Refining a minibinder against the tryptophan synthase alpha chain

Let's begin with a tyrosine. It sits among hydrophobic side chains on our target, the tryptophan synthase alpha chain of Campylobacter jejuni, and offers a binder both a ring to lean against and a hydroxyl for hydrogen bonding. Our binder has 66 residues. Every structure and binding outcome here is computed rather than measured.

Here is the target: MVDFRKFYKENANVAYTVLGYPNLQTSEAFLQRLDQSPIDILELGVAYSDPIADGEIIADAAKIALDQGVDIHSVFELLARIKTKKALVFMVYYNLIFSYGLEKFVKKAKSLGICALIVPELSFEESDDLIKECERYNIALITLVSVTTPKERVKKLVKHAKGFIYLLASIGITGTKSVEEAILQDKVKEIRSFTNLPIFVGFGIQNNQDVKRMRKVADGVIVGTSIVKCFKQGNLDIIMKDIEEIFKK

And here is the starting binder: SEESKQRELLQILIVQLEILNHFGMISSREFRRVLESGHDPEERIEPIKDFLDEWRRRRRRRRRRQ

A model of the two together, with the target as the first chain:
Amino acid sequence: MVDFRKFYKENANVAYTVLGYPNLQTSEAFLQRLDQSPIDILELGVAYSDPIADGEIIADAAKIALDQGVDIHSVFELLARIKTKKALVFMVYYNLIFSYGLEKFVKKAKSLGICALIVPELSFEESDDLIKECERYNIALITLVSVTTPKERVKKLVKHAKGFIYLLASIGITGTKSVEEAILQDKVKEIRSFTNLPIFVGFGIQNNQDVKRMRKVADGVIVGTSIVKCFKQGNLDIIMKDIEEIFKK
Amino acid sequence: SEESKQRELLQILIVQLEILNHFGMISSREFRRVLESGHDPEERIEPIKDFLDEWRRRRRRRRRRQ
Repeated sequence: MVDFRKFYKENANVAYTVLGYPNLQTSEAFLQRLDQSPIDILELGVAYSDPIADGEIIADAAKIALDQGVDIHSVFELLARIKTKKALVFMVYYNLIFSYGLEKFVKKAKSLGICALIVPELSFEESDDLIKECERYNIALITLVSVTTPKERVKKLVKHAKGFIYLLASIGITGTKSVEEAILQDKVKEIRSFTNLPIFVGFGIQNNQDVKRMRKVADGVIVGTSIVKCFKQGNLDIIMKDIEEIFKK
Repeated sequence: SEESKQRELLQILIVQLEILNHFGMISSREFRRVLESGHDPEERIEPIKDFLDEWRRRRRRRRRRQ
């Protein structure tokens, strides 16, 4: 398994994108310049089926990619043309993996330089078959934990975790910044009592001030919606500049 | 205790909804609606389980022509 600490020095800049948003040409151009970005770890979203909910930025981006005919085969073709020093992580639906074939998918992802998978709808209890293939090919299946996950559940989830821990911070936790930070700090301390893996926090990160605040509580900061919004502009130089501003130290 | 186990199960299910909402797979409105479907843990567990099962089932049935 890849040691994710090798991709960053003090704190990881983790970004999420939707491949094919606004189109595959922009996605490829962005990936060709990835090494010149402040991103340490890039989560690659692969649209598979129509999102259930309208109006969510990430769901709308996925719908646009799907409507253009983006699929796993075009994503694999794209990635075959990319060479990067940054960590690449797939964020994909389980049904996409299952439909492709578990071993076939994991083997292909490994050959393209993918070092981890995030499969949000796959519960811990249903993950054994995918875990076996991920272990066989040295790809991490990422464990997700919420600030509201009970302690004994955290212990169970992280016992055999690989790669990094994805910590979700809920918007509905508190109404103040200092209280929210204390809750996150306590949860990070709890997770660290069960694992030495890096902990990357995501949720509600809108701008550089949010990034700076979250860097204090975790080993890395995951920015999703705000990164996806950067691609709405359509101009690669502006996209890159906006990403630099989000992660500015 | 049995009450303690049900509260933990409810929280685990809520986290599954939080994950889906975080990744844009359900809307915040839908997330809130399902969370507010009952008062006691035992009233809330089954509606959340039913929602998750149906959500997963719908995705399996949806196909794009290619």

That tyrosine is the target's Tyr166. From the binder's first helix, His22 hydrogen-bonds to it, Ile19 and Phe23 settle into the neighbouring hydrophobic patch, and Gln11 and Glu18 make polar contacts around target Thr148. From the binder's third helix, Trp55 reaches target Ile52 and Glu121. A script chooses the mutations, always in the binder and always on the best design so far.

Variant 1. We try Ile12Glu + Ser28Lys. Binder Ile12 rests against target Arg153, and binder Ser28 grazes target Glu56. The predicted grip of this variant neither tightens nor loosens, so we keep the starting design. The new glutamate forms a salt bridge with target Arg153 but also approaches target Glu125, and the pose shifts. Attraction and repulsion may cancel.

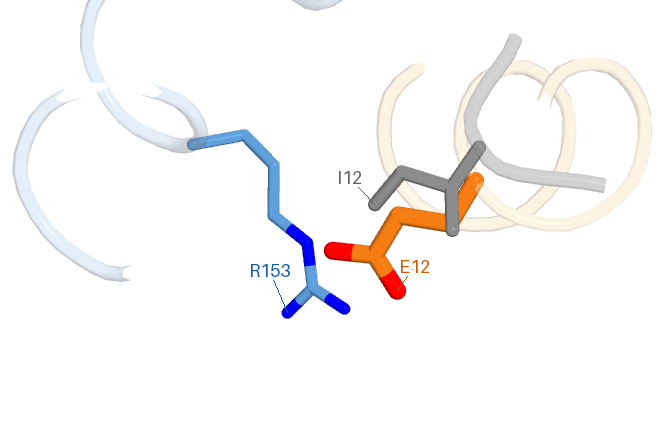
Ile12Glu beside target Arg153, with the old side chain gray, the new one orange and the target's residues blue. In every panel, a dashed line is a polar contact in that particular model; the text goes by what most predictions agree on, which may be fewer bonds.

Variant 2. Next comes His22Asp + Arg62Tyr. The histidine meets target Tyr166, Leu168 and Phe203, while the arginine, in the third helix, brushes target Asp50 and Pro51. It seems from the prediction that this variant binds less strongly than the best design so far. The aspartate bonds to target Ser170 but loses Tyr166, and its charge probably suits these hydrophobic surroundings poorly. The new tyrosine lies along target Tyr48 to Asp50, and we cannot separate its effect.

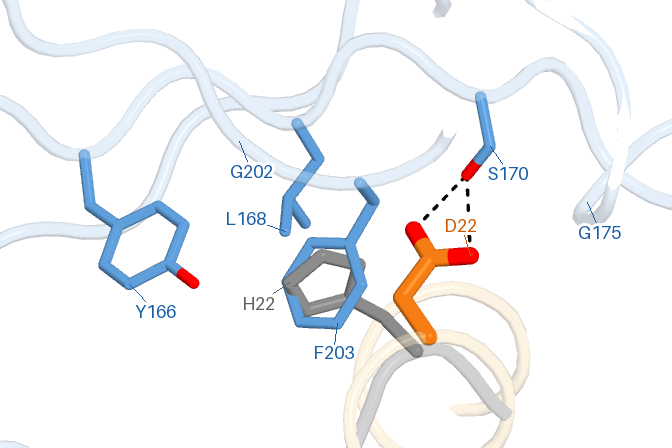
His22Asp among target Tyr166, Leu168, Ser170 and Phe203.

Variant 3. Now take Arg7Gln + Arg59Met. Binder Arg7 has no steady partner, and binder Arg59, in the third helix, skims target Ser49, Tyr93 and Asn95. Provided this pair is present, the binder's hold is predicted to tighten, and we carry both forward. The glutamine stays unengaged, while the methionine nestles against target Ile52 and Tyr93. A flexible, nonpolar side chain plausibly suits that surface better than a charged one.

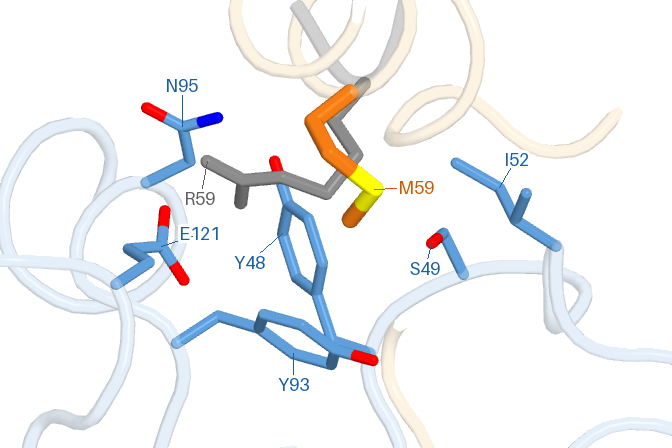
Arg59Met with target Ser49, Ile52, Tyr93 and Asn95.

Variant 4. Met25Ala + Glu36Gly + Arg63Ala changes the binder's loops. The methionine touches target Tyr93 and Pro120, the glutamate has no lasting contact, and the arginine lies against target Tyr48. Predicted affinity following these mutations increases, and all three are kept. Binder Ala25 retains target Tyr93, and binder Ala63 now meets target Asn95. Some contacts are actually lost, so the interface gives no clear explanation.

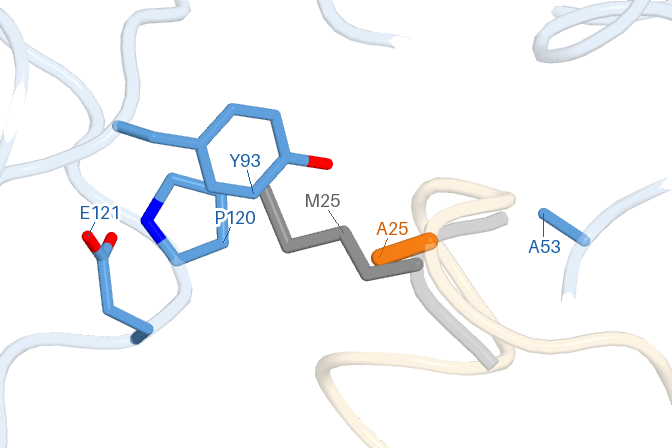
Met25Ala with target Ala53, Tyr93, Pro120 and Glu121.

Variant 5. Consider Glu8Tyr + Gln16Glu + Arg56Lys. Binder Glu8 has no steady partner at this stage, the glutamine grazes target Ser123, and the arginine brushes target Asn95 and Glu121. After these mutations, the modelled binder holds on more tightly, and it becomes the best design so far. The tyrosine lies against target Pro150 and Arg153, the lysine forms a salt bridge with target Glu126, and the new glutamate still only grazes target Ser123. Either the ring's broad surface or the new charge pair could be responsible.

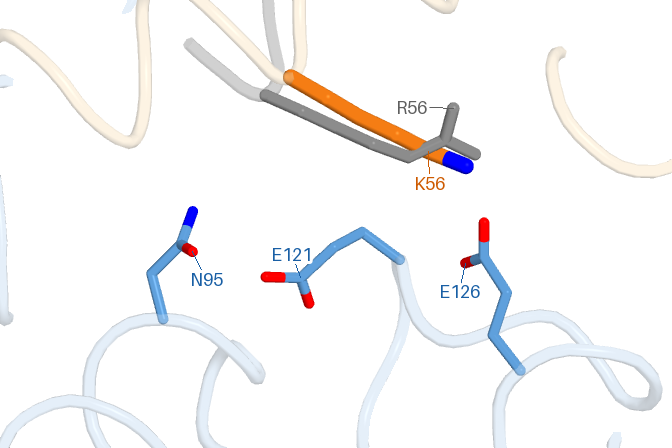
Arg56Lys with target Asn95, Glu121 and Glu126.

Variant 6. In Ser27Tyr + Arg58Val, we replace a loop serine that skims target Ala53, Asp54 and Glu56, and an arginine that just reaches target Ile52. For this binder, the pair is predicted to be binding-neutral, and we leave it behind. The tyrosine hydrogen-bonds to target Asp54, and the valine rests on target Ile52. Losses elsewhere, including binder Phe23 against target Leu144, may offset those gains.

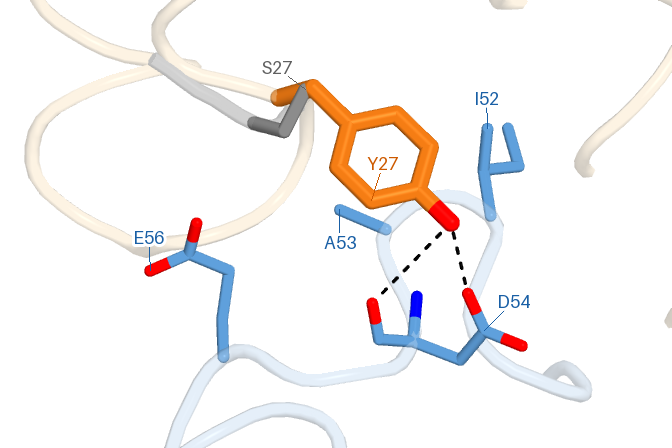
Ser27Tyr with target Ile52, Ala53, Asp54 and Glu56.

Variant 7. We move to Ile12Val + Asp53Arg + Arg60Lys. The isoleucine leans on target Arg153, the aspartate has no steady contact, and the arginine brushes target Asn95. The computed grip neither tightens nor loosens, so nothing is kept. Each new side chain does much what the old one did, which may be why.

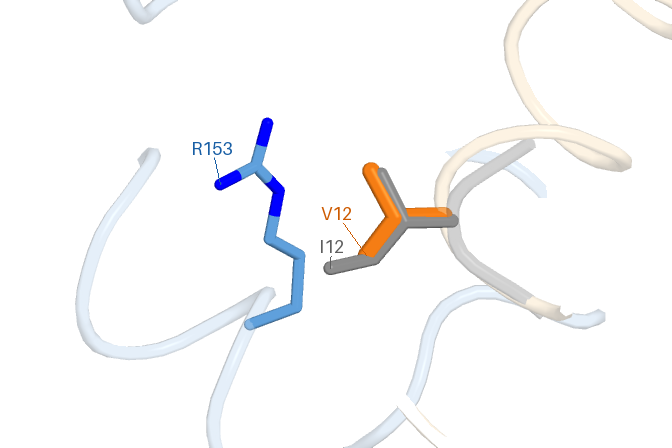
Ile12Val beside target Arg153.

Variant 8. Ile12Val + Val34Ala revisits that isoleucine beside target Arg153, adding a second-helix position with no steady target contact. It seems that this variant, as modelled, binds more strongly than the best design so far, and we adopt it. The new valine still touches target Arg153, while distant binder Arg62 gains hydrogen bonds to the backbone of target Asp50 and Pro51. Since Ile12Val also appears in the previous variant, its companions seem to matter, perhaps by changing how the helices settle.

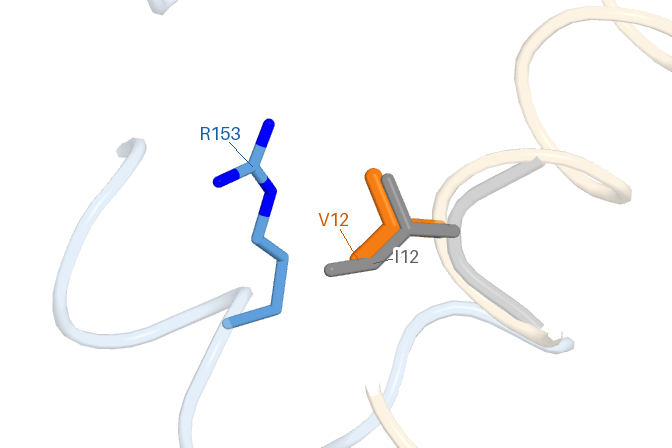
Ile12Val with target Arg153.

Variant 9. Next is Gln11Asn + Glu30Met + Arg58Leu. The glutamine hydrogen-bonds to target Thr148, the glutamate skims target Ile52 and Ala53, and the arginine now rests on that same Ile52. With these mutations present, the binder's hold is expected to stay about the same, and we pass them over. The shorter asparagine loses the bonds to target Thr148, the methionine settles on target Ala53, and the leucine keeps target Ile52. Added packing may balance the lost hydrogen bonds.

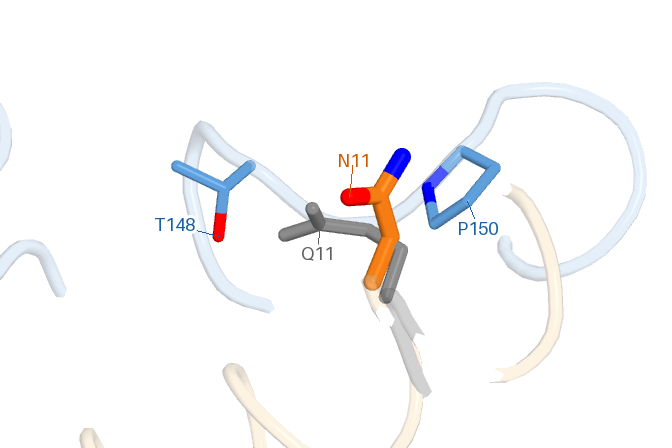
Gln11Asn with target Thr148 and Pro150.

Variant 10. Now we have Asn21Tyr + Ala63Ile + Gln66Trp. The asparagine grazes target Ile171, while in the binder's tail the alanine currently touches target Tyr48 and the glutamine target Asp71. Computed affinity, with the best design so far as reference, decreases. The tyrosine and isoleucine lie against target Ile171 and Tyr48 respectively, but the tryptophan hardly reaches target Asp71, and binder Arg60 loses target Asn95. Perhaps the tail accommodates bulk poorly.

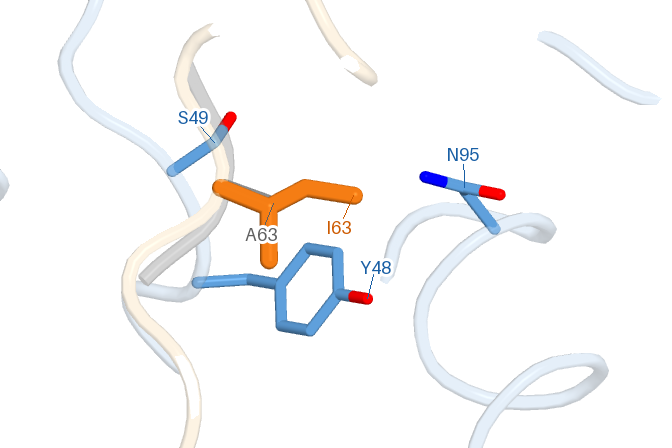
Ala63Ile with target Tyr48, Ser49 and Asn95.

Variant 11. Take Arg62Ala + Arg64Leu. Binder Arg62 bonds to the backbone of target Asp50 and Pro51. Binder Arg64 forms salt bridges with target Asp50 and Asp67 and bonds to the backbone of target Tyr48 and Leu66. After these mutations, the binder is predicted to hold on slightly more loosely. The alanine touches only target Tyr48, and the leucine finds no steady partner. Losing that polar network is the likely cost, though a surprisingly small one.

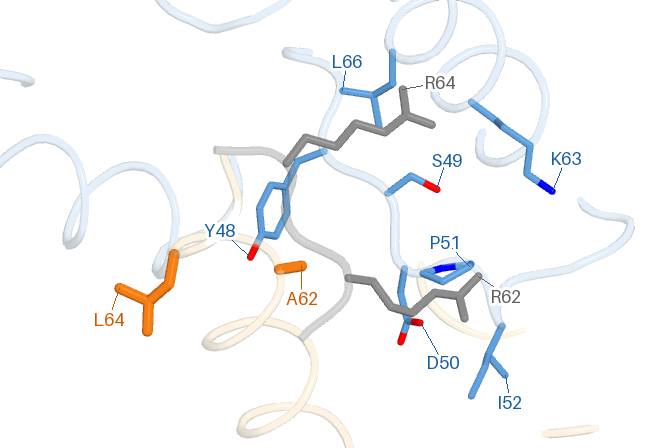
Arg62Ala + Arg64Leu with target Tyr48, Asp50, Pro51 and Leu66.

Variant 12. In Asn21Val + Ala25Trp + Met59Leu, the original asparagine brushes target Ile171, and both the alanine and the methionine touch target Tyr93. For this binder, the set is binding-neutral in the prediction, and it is not kept. The tryptophan spreads across target Tyr93, Pro120 and Glu121, the leucine keeps that tyrosine, and the valine is unengaged. Binder Leu20 and Phe23 each give something up, so the large ring may merely redistribute the packing.

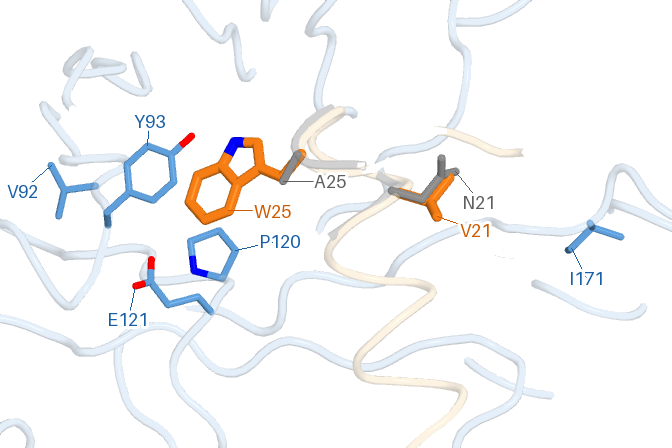
Ala25Trp + Asn21Val with target Tyr93, Pro120, Glu121 and Ile171.

Variant 13. We turn to Asn21Met + Trp55Leu + Arg64Glu. The asparagine skims target Ile171, the tryptophan spans target Ile52, Tyr93 and Glu121, and the arginine pairs with target Asp50 and Asp67. The predicted grip of this variant loosens. The leucine has no steady contact, the glutamate just reaches target Ser99, and the methionine grazes target Ser170 and Gly172. Removing the broad ring and reversing a charge that faced aspartates could both contribute.

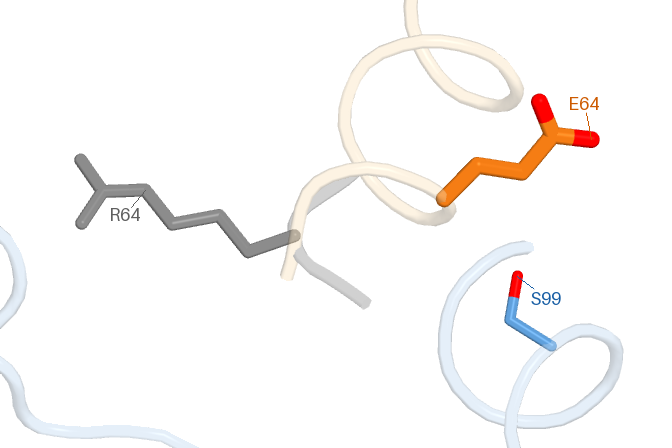
Arg64Glu with target Ser99, the old binder laid onto the new pose.

Variant 14. Consider Glu16Leu + Arg64Lys. The glutamate lightly touches target Ser123, and the arginine engages target Asp50 and Asp67. It seems from the modelling that this variant binds far less strongly than the best design so far. The prediction cannot place the binder reliably, so there are no contacts to interpret. We shouldn't simply blame the lysine, because variant 11 also removes this arginine at only slight cost.

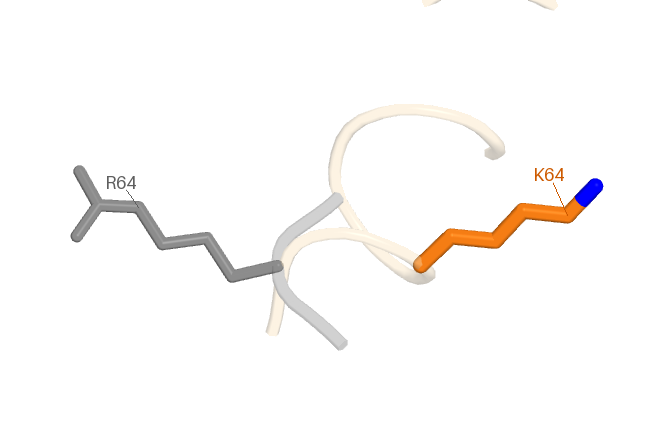
Arg64Lys, the old binder laid onto the new pose, with no target residue near enough to draw.

Variant 15. Here is Val12Tyr + Glu18Gln + Arg58Val. The valine touches target Arg153, the glutamate hydrogen-bonds to target Ser146 and Thr148, and the arginine rests on target Ile52. Provided these mutations are present, the binder's hold is predicted to loosen. Yet the glutamine keeps those bonds, the tyrosine adds bonds to target Glu125 and Arg153, and the new valine retains target Ile52. A neutral amide may bond more weakly than a carboxylate, or the bulky ring may displace the helix, since binder Gln11 and Val15 both lose contacts.

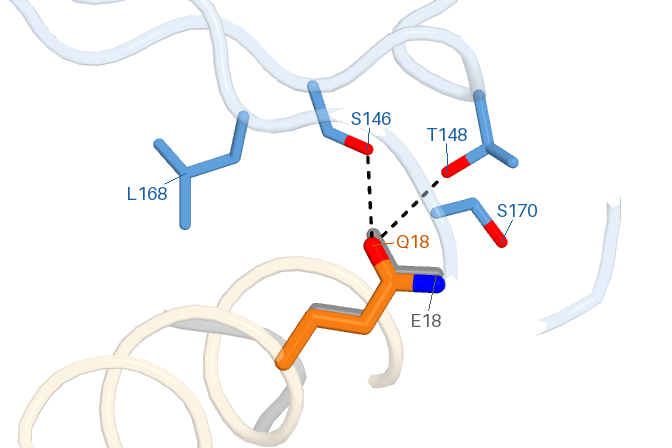
Glu18Gln with target Ser146, Thr148, Leu168 and Ser170.

The best design overall is therefore variant 8, carrying Arg7Gln + Glu8Tyr + Ile12Val + Gln16Glu + Met25Ala + Val34Ala + Glu36Gly + Arg56Lys + Arg59Met + Arg63Ala. It is predicted to bind far better than the start, and its interface is modelled with confidence.

Its sequence is: SEESKQQYLLQVLIVELEILNHFGAISSREFRRALGSGHDPEERIEPIKDFLDEWKRRMRRRARRQ

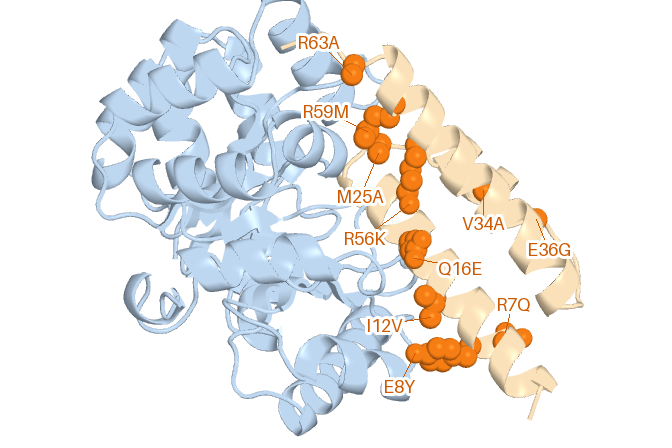
The whole final complex, with the target pale blue, the binder pale orange and the side chains that differ from the start as orange spheres.

So what does this target want? The predictions favor a first helix with hydrophobic Ile19 and Phe23 against target Pro120 and Leu144, His22 bonded to target Tyr166, and Glu18 bonded to target Ser146 and Thr148. Near target Pro150 and Arg153, they favor an aromatic ring at binder position 8 and a modest side chain at 12.

At the binder's other end, they favor a broad ring at 55 and a nonpolar side chain at 59 around target Tyr93, lysine at 56 facing target Glu126, and arginines at 62 and 64 along the target's Asp50 loop.

The things to avoid, tentatively because the mutations come in groups, are acidic residues at binder positions 22 and 64, a smaller side chain at 55, a bulkier tail, tyrosine at 12 together with glutamine at 18, and above all leucine at 16 together with lysine at 64.